# Nanobody design against an Alba protein

This site on the DNA/RNA-binding protein Alba, from Candidatus Woesearchaeota, poses a problem of mixed chemistry. Its helices expose methionine, valine and phenylalanine alongside lysine, aspartate and arginine, so a binder meets both greasy surface and charges that are costly to take out of water.

Target: MQGNLFVGTKPVMNYVTGLVMQLTTKGATTVTVKARGKFISKAVDIAEVATKRFLQGQAKISDITTNSESFKNADGKDVTVSTITITVSKI

Starting nanobody (VHH): QWQLVESGGGLVQAGGSLRLSCTASGFTISNFYMGWYRQTAGNEREWVAFITPGGKTFYADSVKGRFTISRDNAKNTVYLQMNSLKPEDTAVYYCAAFNLEGNIIDPLKEYWGQGTPVTVSS

Structure prediction before any mutation:
Amino acid sequence: MQGNLFVGTKPVMNYVTGLVMQLTTKGATTVTVKARGKFISKAVDIAEVATKRFLQGQAKISDITTNSESFKNADGKDVTVSTITITVSKI
Amino acid sequence: QWQLVESGGGLVQAGGSLRLSCTASGFTISNFYMGWYRQTAGNEREWVAFITPGGKTFYADSVKGRFTISRDNAKNTVYLQMNSLKPEDTAVYYCAAFNLEGNIIDPLKEYWGQGTPVTVSS
Repeated sequence: MQGNLFVGTKPVMNYVTGLVMQLTTKGATTVTVKARGKFISKAVDIAEVATKRFLQGQAKISDITTNSESFKNADGKDVTVSTITITVSKI
Repeated sequence: QWQLVESGGGLVQAGGSLRLSCTASGFTISNFYMGWYRQTAGNEREWVAFITPGGKTFYADSVKGRFTISRDNAKNTVYLQMNSLKPEDTAVYYCAAFNLEGNIIDPLKEYWGQGTPVTVSS
């Protein structure tokens, strides 16, 4: 089972507990943590805190990929942003 | 000075029960994520259970259904009730407290106890 977690403006710990819930209660063996632009550093923080602090010995970061996405913003202007996908796996 | 003090460890027969306590001084646990971890010789420390400030609980697969984490904020204490103990549960058990304010990772407030040994004999 694979879970997903999309990073936005909520506190880091809300995302960490959501990640933990998917891995422990909902039976996911992997969860992808996804973020765009300014939220990329937060996604790294979430994954690191979850695997290195909270779930020591129980989960790891197994993959990291990056990409670019283009879209029109609210003003109709073309914007290109970097994206990250971090895969957290049960050990 | 901050301190977490574990107690309640000891020697118990397989199938038995123990209740670990962890009492904080120098800070209040009400806004902290509280966890129990365990470590055997030669191995990395592993997560066992944690409880959110709001009381939501999570468990490692190896202890689900046998262990229960709880908190009593009025006593500034967190507990681990360990039932149906197995020799594999033999370890030093550590209490930990984590507080992450907003989106700031460093400095994470992270407090650890000194550990309480648990031995489960067959």

All structures and outcomes here come from computation, and none from an experiment. Numbering runs sequentially along each chain and follows no antibody scheme. Each mutant is made from, and compared with, the best design so far, called the reference.

## 1. F98Y

Phe98, in the binder's CDR3 loop, rests against target Phe54. With F98Y, predicted binding deteriorates sharply versus the starting design. The mutant cannot be placed reliably on the target, so there are no new contacts to interpret. The added hydroxyl may be unwelcome in a nonpolar contact.

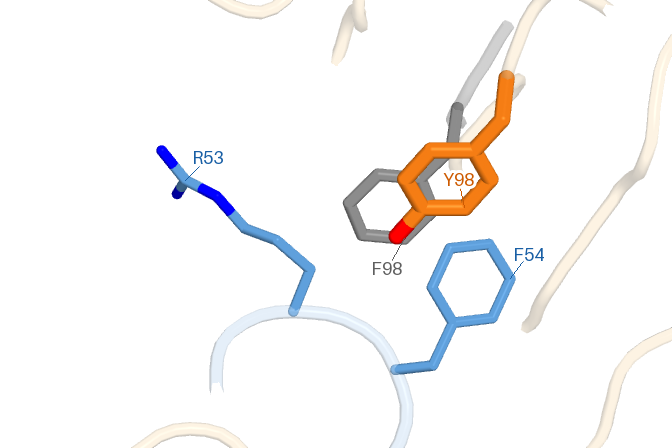
F98Y beside target Arg53 and Phe54, with the old side chain gray, the new one orange and target residues blue, as in all close-ups. Throughout, dashed lines are the polar contacts of just the one model drawn; only those that persist from model to model count as bonds in the text.

## 2. N103D and I104S

In CDR3, Asn103 touches target Val12 and Lys42, hydrogen bonding to the lysine and to the valine's backbone. Its neighbor Ile104 has no lasting target contact. With N103D and I104S, predicted binding improves.

Asp103 forms a salt bridge with target Lys42, and Ser104 grazes Val12 and Asp45. Elsewhere, binder Phe98 reaches target Arg53, while binder Glu46 and the Ile105 backbone gain hydrogen bonds to target Gln58 and Asp45, respectively. The charge pairing or the removal of an unused greasy side chain could help, but neither is isolated. Both changes enter the reference.

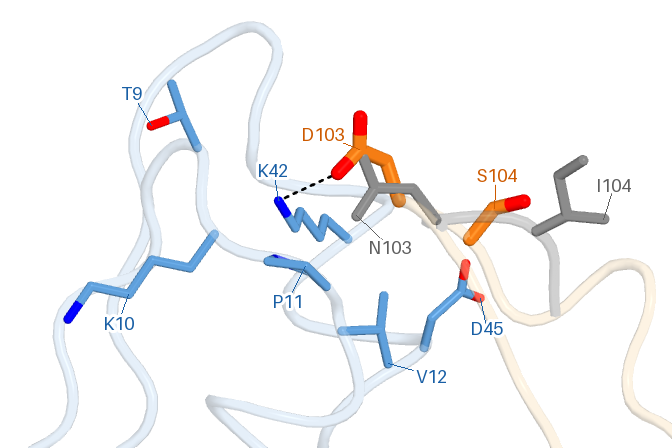
N103D and I104S with target residues including Val12, Lys42 and Asp45.

## 3. Y33W and S104I

Tyr33 in CDR1 lies against target Met13 and Phe54, while binder Ser104 only brushes the target. Y33W with the reversion S104I is expected to weaken binding greatly.

Trp33 touches target Thr17 and Phe54, and Ile104 finds no steady partner. The binder shifts, and its framework loses contacts with target Phe54, Gln56 and Gln58. The larger indole may not fit the tyrosine's space, though the reversion could contribute too.

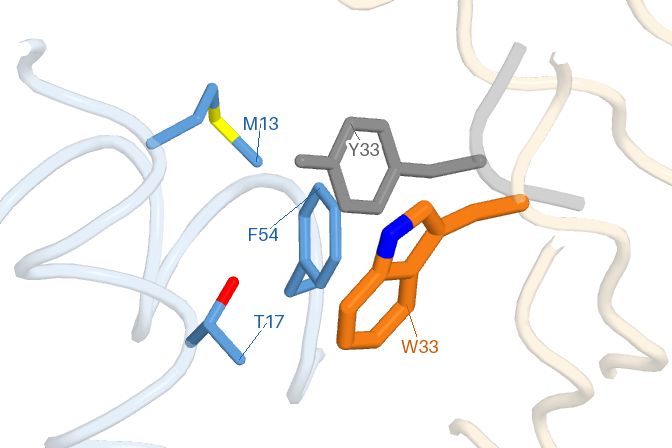
Y33W with target Met13, Thr17 and Phe54.

## 4. F98I and S104N

Binder Phe98 now contacts target Arg53 and Phe54, and Ser104 skims target Val12 and Asp45. F98I with S104N: modelled binding falls far below the reference.

The binder adopts a different pose, with Ile98 against target Asn14 and the Asn104 backbone hydrogen bonded to target Asn4. So broad a rearrangement says little about either side chain's fit in the original site.

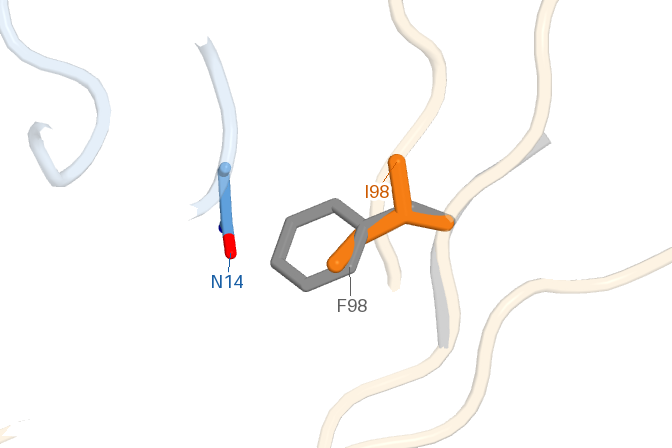
F98I near target Asn14, with the old binder laid onto the new pose.

## 5. F98Y

This change returns in a background where binder Phe98 touches target Arg53 as well as Phe54. With F98Y, computed binding weakens.

Tyr98 keeps those contacts and adds a hydrogen bond to the Arg53 backbone, but the bond from the binder's Ile105 backbone to target Asp45 disappears. The new bond probably fails to repay the cost of taking a hydroxyl out of water and adjusting the loop around it.

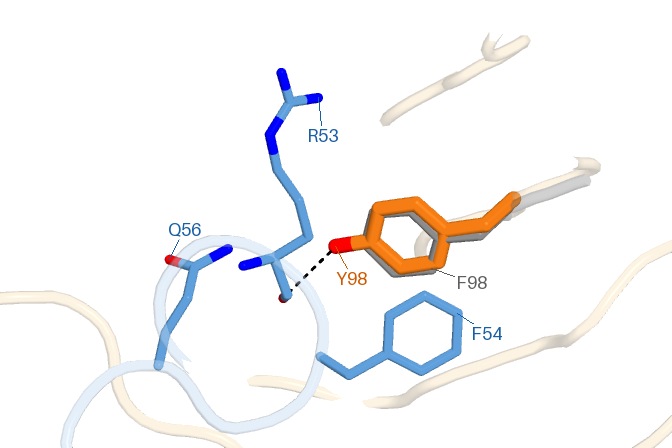
F98Y with target Arg53, Phe54 and Gln56.

## 6. Y33A and F58N

Binder Tyr33 covers target Met13 and Phe54, and Phe58 in CDR2 spans target Thr17, Val20 and Met21. Y33A with F58N is expected to weaken binding severely.

The pose shifts, bringing Ala33 to target Met21 and Asn58 to target Phe54, while binder Tyr37 loses its hold on Phe54 and Gln56. Removing both rings likely leaves too little nonpolar surface to seat the binder, although their shares cannot be separated.

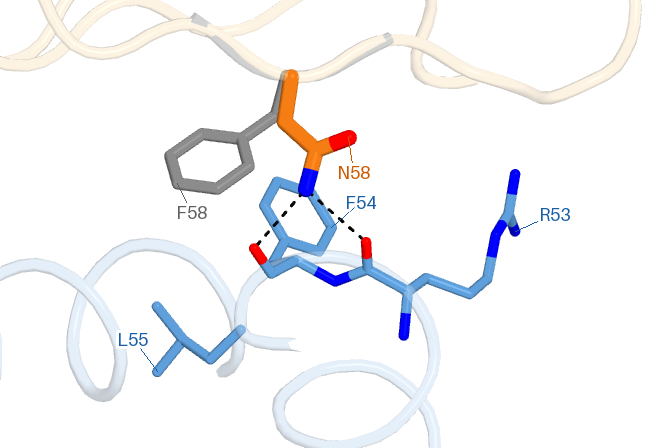
F58N near target Arg53, Phe54 and Leu55, with the old binder laid onto the new pose.

## 7. K56L and P107Y

Lys56 in CDR2 leans on target Met21, and Pro107 in CDR3 makes no consistent target contact. K56L with P107Y: predicted binding improves over the reference.

Leu56 only just reaches Met21, Tyr107 has no steady partner, and a backbone hydrogen bond between binder Gly102 and target Val12 is lost. These contacts do not explain the gain, which might involve loop shape. Both changes are carried forward.

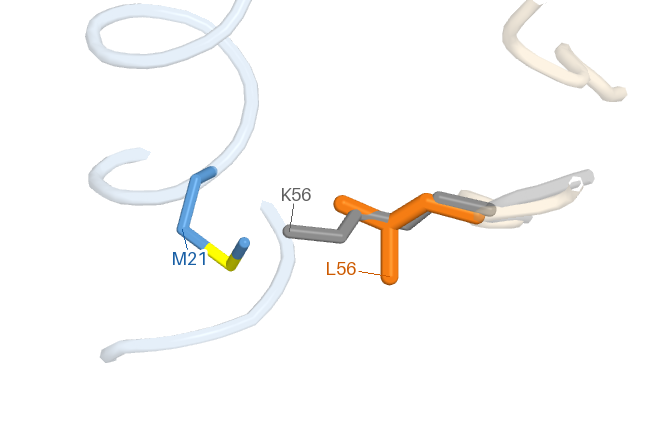
K56L beside target Met21.

## 8. D103V and I105H

In the new reference, binder Asp103 pairs with target Lys42 and hydrogen bonds to the Val12 backbone. Binder Ile105 sits on target Asp45 and Val49, its backbone bonded to Asp45. With D103V and I105H, predicted binding weakens.

His105 preserves the isoleucine's contacts, but Val103 merely grazes target Val12 and Asp45. Valine's inability to make polar side-chain bonds is a plausible cause, though histidine may also suit Val49 less well.

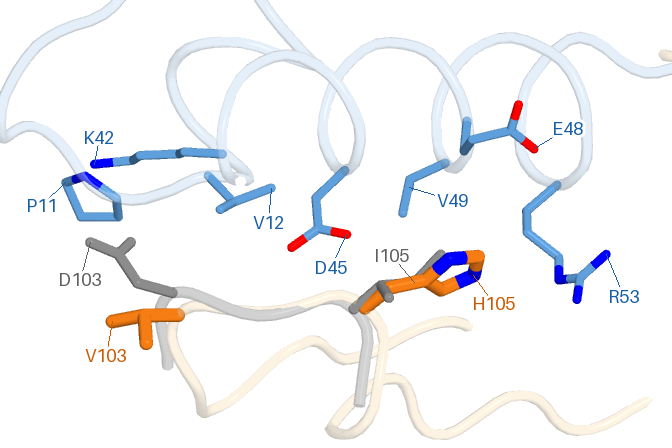
I105H and D103V with target residues including Val12, Lys42, Asp45 and Val49.

## 9. L108Q

Leu108 in CDR3 lies along target Arg53. L108Q is expected to weaken binding greatly.

Gln108 makes no stable target contact. Despite some new packing elsewhere, binder Asp103, Ile105 and Trp112 lose interactions with target Lys42, Asp45 and Gln56, respectively. Arginine has a hydrocarbon stem that leucine can cover, and a polar replacement probably prefers water, loosening the loop.

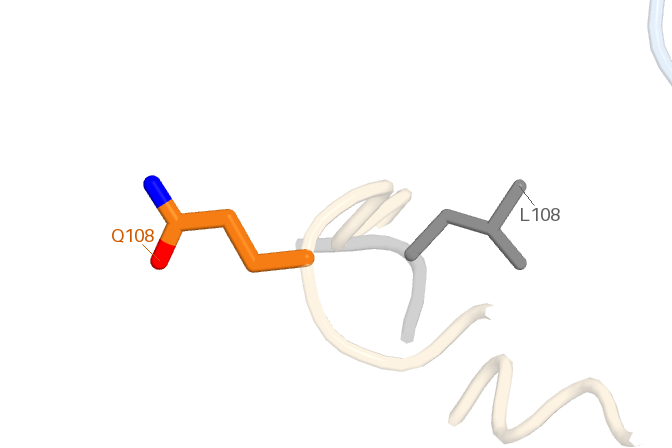
L108Q, with the old binder laid onto the new pose.

## 10. Y59A and E110M

Tyr59 in CDR2 hardly reaches target Thr24, whereas Glu110 in CDR3 forms a salt bridge with target Arg53. Y59A with E110M: computed binding deteriorates sharply versus the reference.

Ala59 still brushes Thr24, and Met110 touches Arg53 without balancing its charge. Binder Tyr33 and Tyr37 lose their packing against target Phe54, as does Phe98 against Arg53. The missing salt bridge is a likely cause, but removing the Tyr59 ring could also disturb the binder itself.

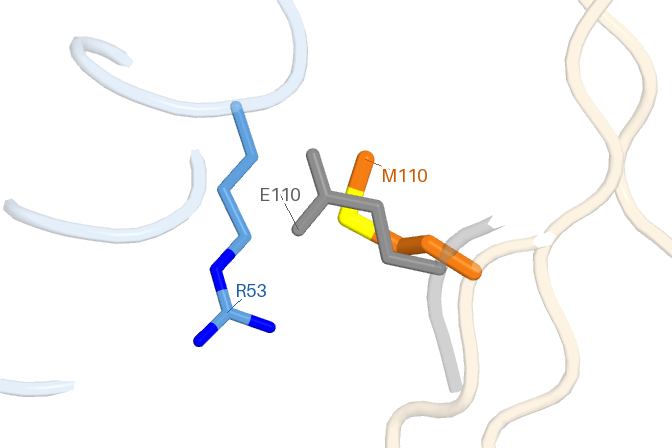
E110M beside target Arg53.

## 11. F50P and L100F

Phe50 in CDR2 meets target Phe54, and Leu100 in CDR3 nestles against target Val12 and Met13. With F50P and L100F, modelled binding becomes much weaker.

Pro50 still touches Phe54, but binder Tyr37 no longer packs there. Phe100 keeps Met13 and trades Val12 for target Val49. Proline may distort its strand, or the bulkier Phe100 may misalign the loop, and this mutant cannot distinguish the two.

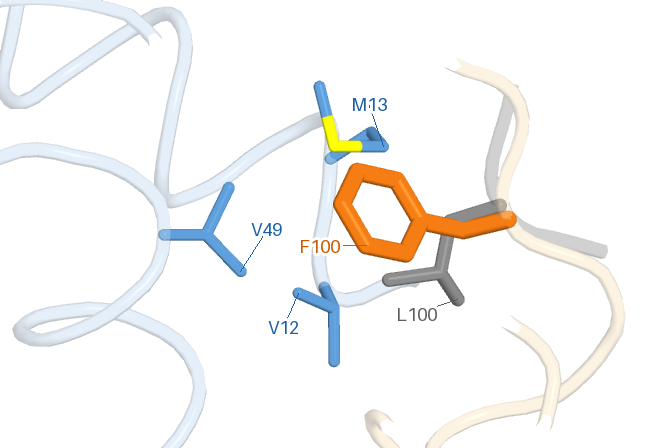
L100F with target Val12, Met13 and Val49.

## 12. Y59F

Binder Tyr59 makes only glancing contact with target Thr24. Y59F is expected to leave binding about as it is. Phe59 touches Thr24 just as lightly, suggesting that the hydroxyl contributes little. Whether the ring matters remains open, and the reference keeps tyrosine.

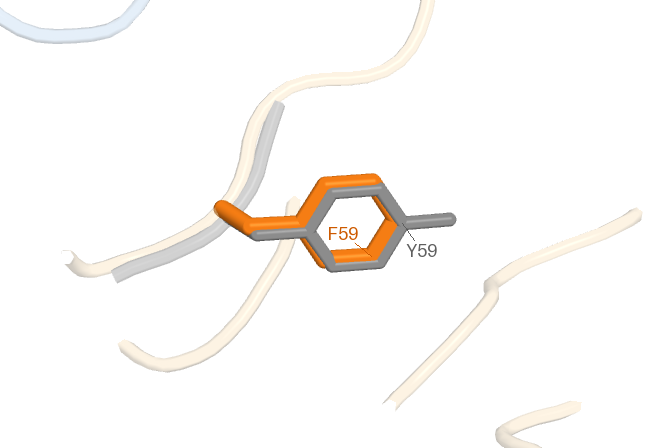
Y59F in the binder.

## 13. F98I and D103N

Binder Phe98 contacts target Arg53 and Phe54, while Asp103 engages target Lys42 and the Val12 backbone. F98I with D103N: predicted binding holds roughly steady versus the reference.

Ile98 retains only Phe54, and Asn103 touches Lys42 with a hydrogen bond in place of the salt bridge. Unless the changes offset each other, a nonpolar residue at 98 and a neutral hydrogen-bonding one at 103 seem adequate. This also cautions against blaming F98I alone for mutant 4. Neither change is kept.

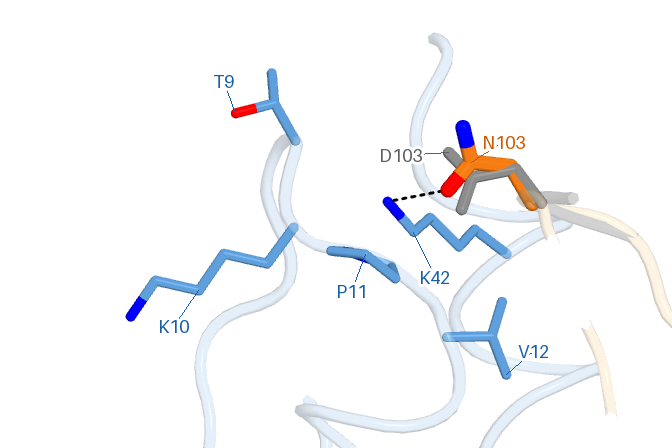
D103N with target residues including Pro11, Val12 and Lys42.

## 14. I105N

Binder Ile105 rests on target Asp45 and Val49, with a backbone hydrogen bond to Asp45. With I105N, computed binding weakens.

Asn105 touches and hydrogen bonds to Asp45 but loses Val49. Nonpolar coverage of the valine appears to be worth more than a polar side chain's bond to the aspartate.

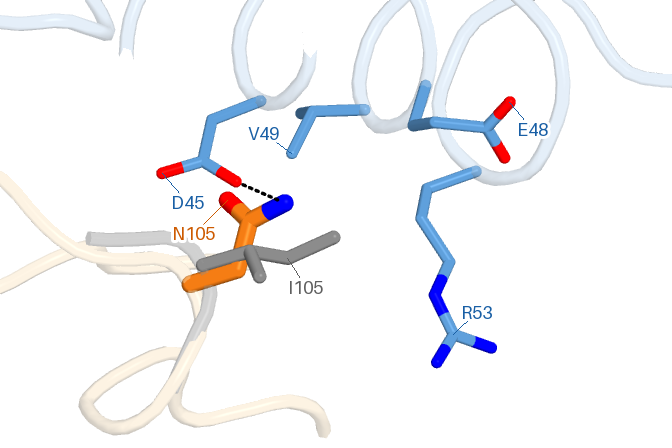
I105N with target Asp45, Glu48, Val49 and Arg53.

## 15. Y33V and D103A

Binder Tyr33 sits against target Met13 and Phe54, and Asp103 links to target Lys42 and Val12. Y33V with D103A is expected to weaken binding drastically.

No dependable pose emerges, so the new contacts are unknown. Losing an aromatic contact and a polar anchor together may simply remove too much of the interface.

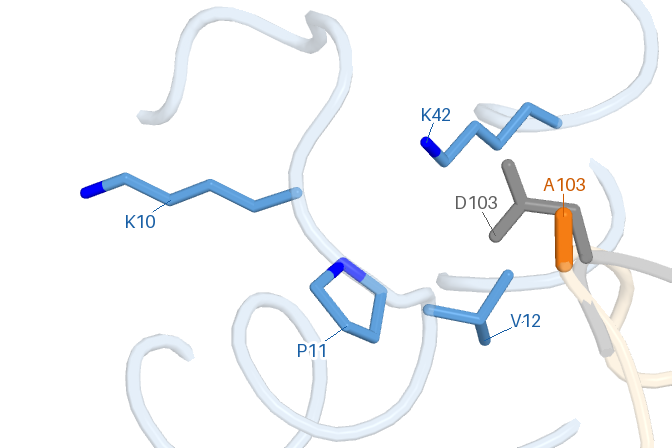
D103A near target Lys10, Pro11, Val12 and Lys42, with the mutant laid onto the earlier design's pose.

## 16. N99R

Asn99 in CDR3 has no persistent contact with the target. N99R: modelled binding improves over the reference.

Arg99 has no steady partner either, and binder Asp103 loses its packing against target Lys42 while keeping the salt bridge. The contacts leave the gain unexplained, though an effect on loop conformation or longer-range electrostatics is possible. N99R joins the reference.

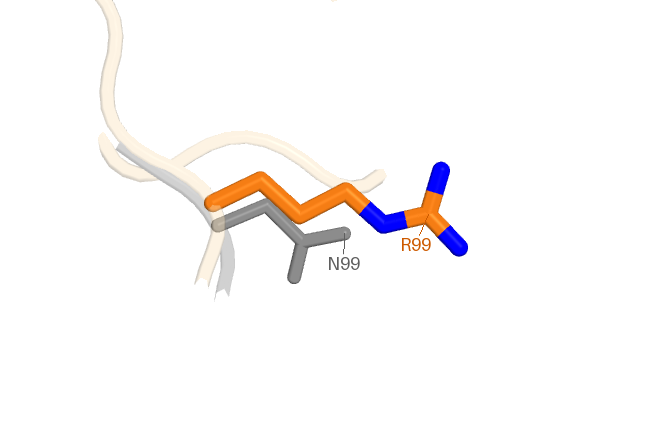
N99R in the binder.

## 17. L108D

Binder Leu108 still lies against target Arg53. With L108D, predicted binding weakens greatly.

Despite its opposite charge, Asp108 forms no lasting contact with the arginine. Binder Leu100 also leaves target Val12, and the Ile105 backbone loses its bond to target Asp45. As with glutamine, the likely problem is the loss of nonpolar packing that steadies CDR3.

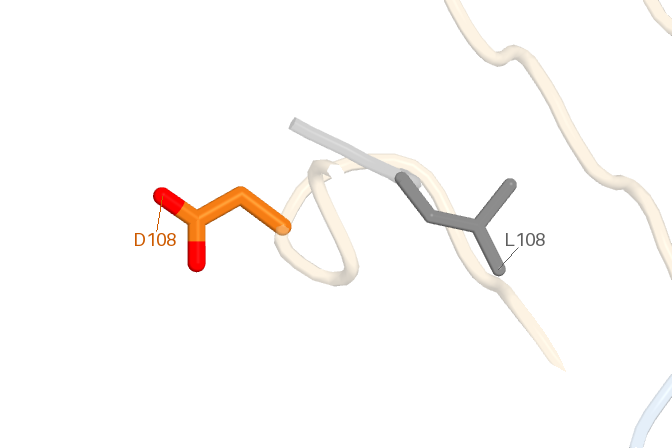
L108D, with the old binder laid onto the new pose.

## 18. Y33I and L108K

Binder Tyr33 contacts target Met13 and Phe54, and Leu108 contacts target Arg53. Y33I with L108K is expected to weaken binding severely.

The mutant's placement is too uncertain to assign contacts. Isoleucine lacks the ring's reach and lysine would bring positive charge toward Arg53, so either change could be responsible.

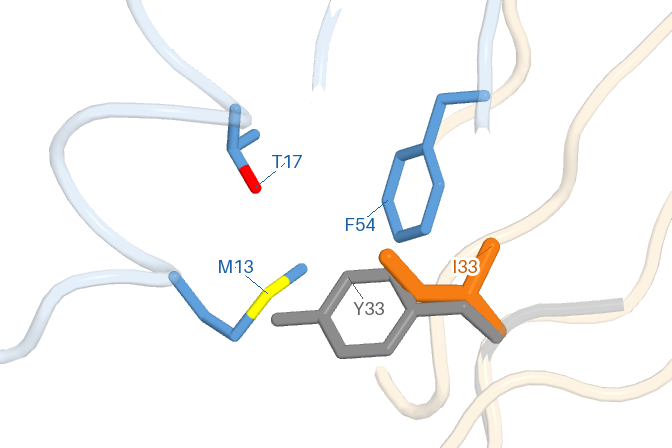
Y33I near target Met13, Thr17 and Phe54, with the mutant laid onto the earlier design's pose.

## 19. F50W and F98L

Binder Phe50 and Phe98 both touch target Phe54, and Phe98 also meets Arg53. F50W with F98L: computed binding deteriorates versus the reference.

The new residues keep those contacts, Trp50 adds a hydrogen bond to the Phe54 backbone, and binder Ser104 gains one to target Asp45. The contacts do not account for the loss, although a poorer shape match around Phe54 might.

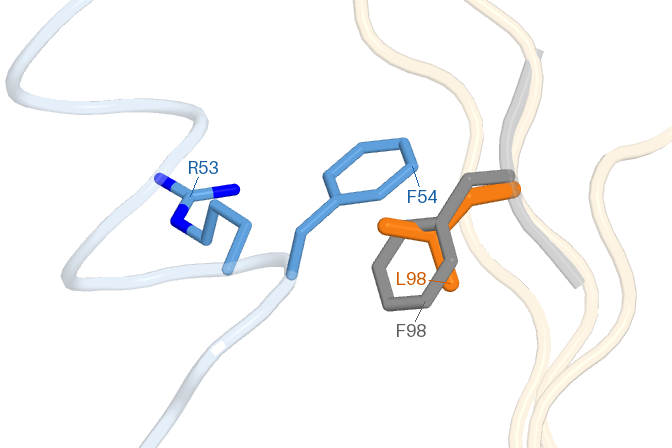
F98L with target Arg53 and Phe54.

## The resulting design

The best design is mutant 16, which carries K56L, N99R, N103D, I104S and P107Y and is predicted to bind far better than the starting nanobody.

Final sequence: QWQLVESGGGLVQAGGSLRLSCTASGFTISNFYMGWYRQTAGNEREWVAFITPGGLTFYADSVKGRFTISRDNAKNTVYLQMNSLKPEDTAVYYCAAFRLEGDSIDYLKEYWGQGTPVTVSS

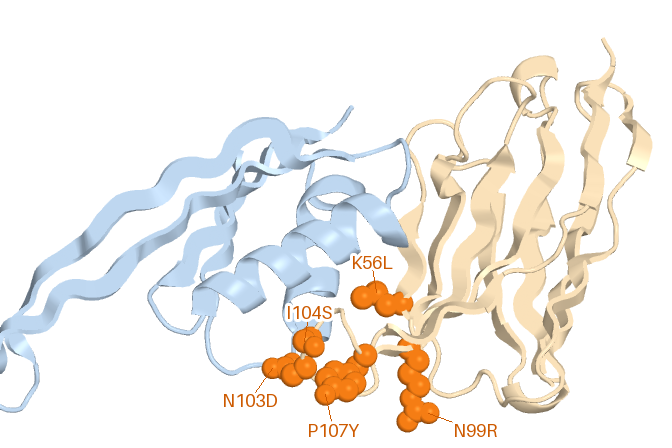
The final complex, with the target pale blue, the binder pale orange and side chains that differ from the start as orange spheres.

## What this target wants

The predictions favor a nonpolar, largely aromatic surround for target Phe54, supplied by binder Tyr33, Tyr37, Trp47, Phe50 and Phe98. Binder Leu100 extends this cover to target Val12 and Met13, Phe58 to Thr17, Val20 and Met21, and Ile105 to Val49. The framework adds hydrogen bonds to target Gln56 and a salt bridge from binder Asp61 to target Lys90, though no mutant changes these framework residues.

At the target's charges, the favored arrangement gives Arg53 both a nonpolar neighbor, Leu108, and an acidic partner, Glu110. Target Lys42 is met by aspartate at binder position 103, where asparagine may also serve. Away from the main contacts, the predictions favor Arg99 and the pair Leu56 and Tyr107, for unclear reasons.

The changes most clearly disfavored in the binder are glutamine or aspartate at 108, tyrosine at 98 and asparagine at 105. Replacing Tyr33, Phe50, Phe58, Leu100 or Glu110 also accompanies weaker predicted binding, but always alongside another change. Overall, the predictions favor preserving nonpolar fit over trading it for an extra hydrogen bond.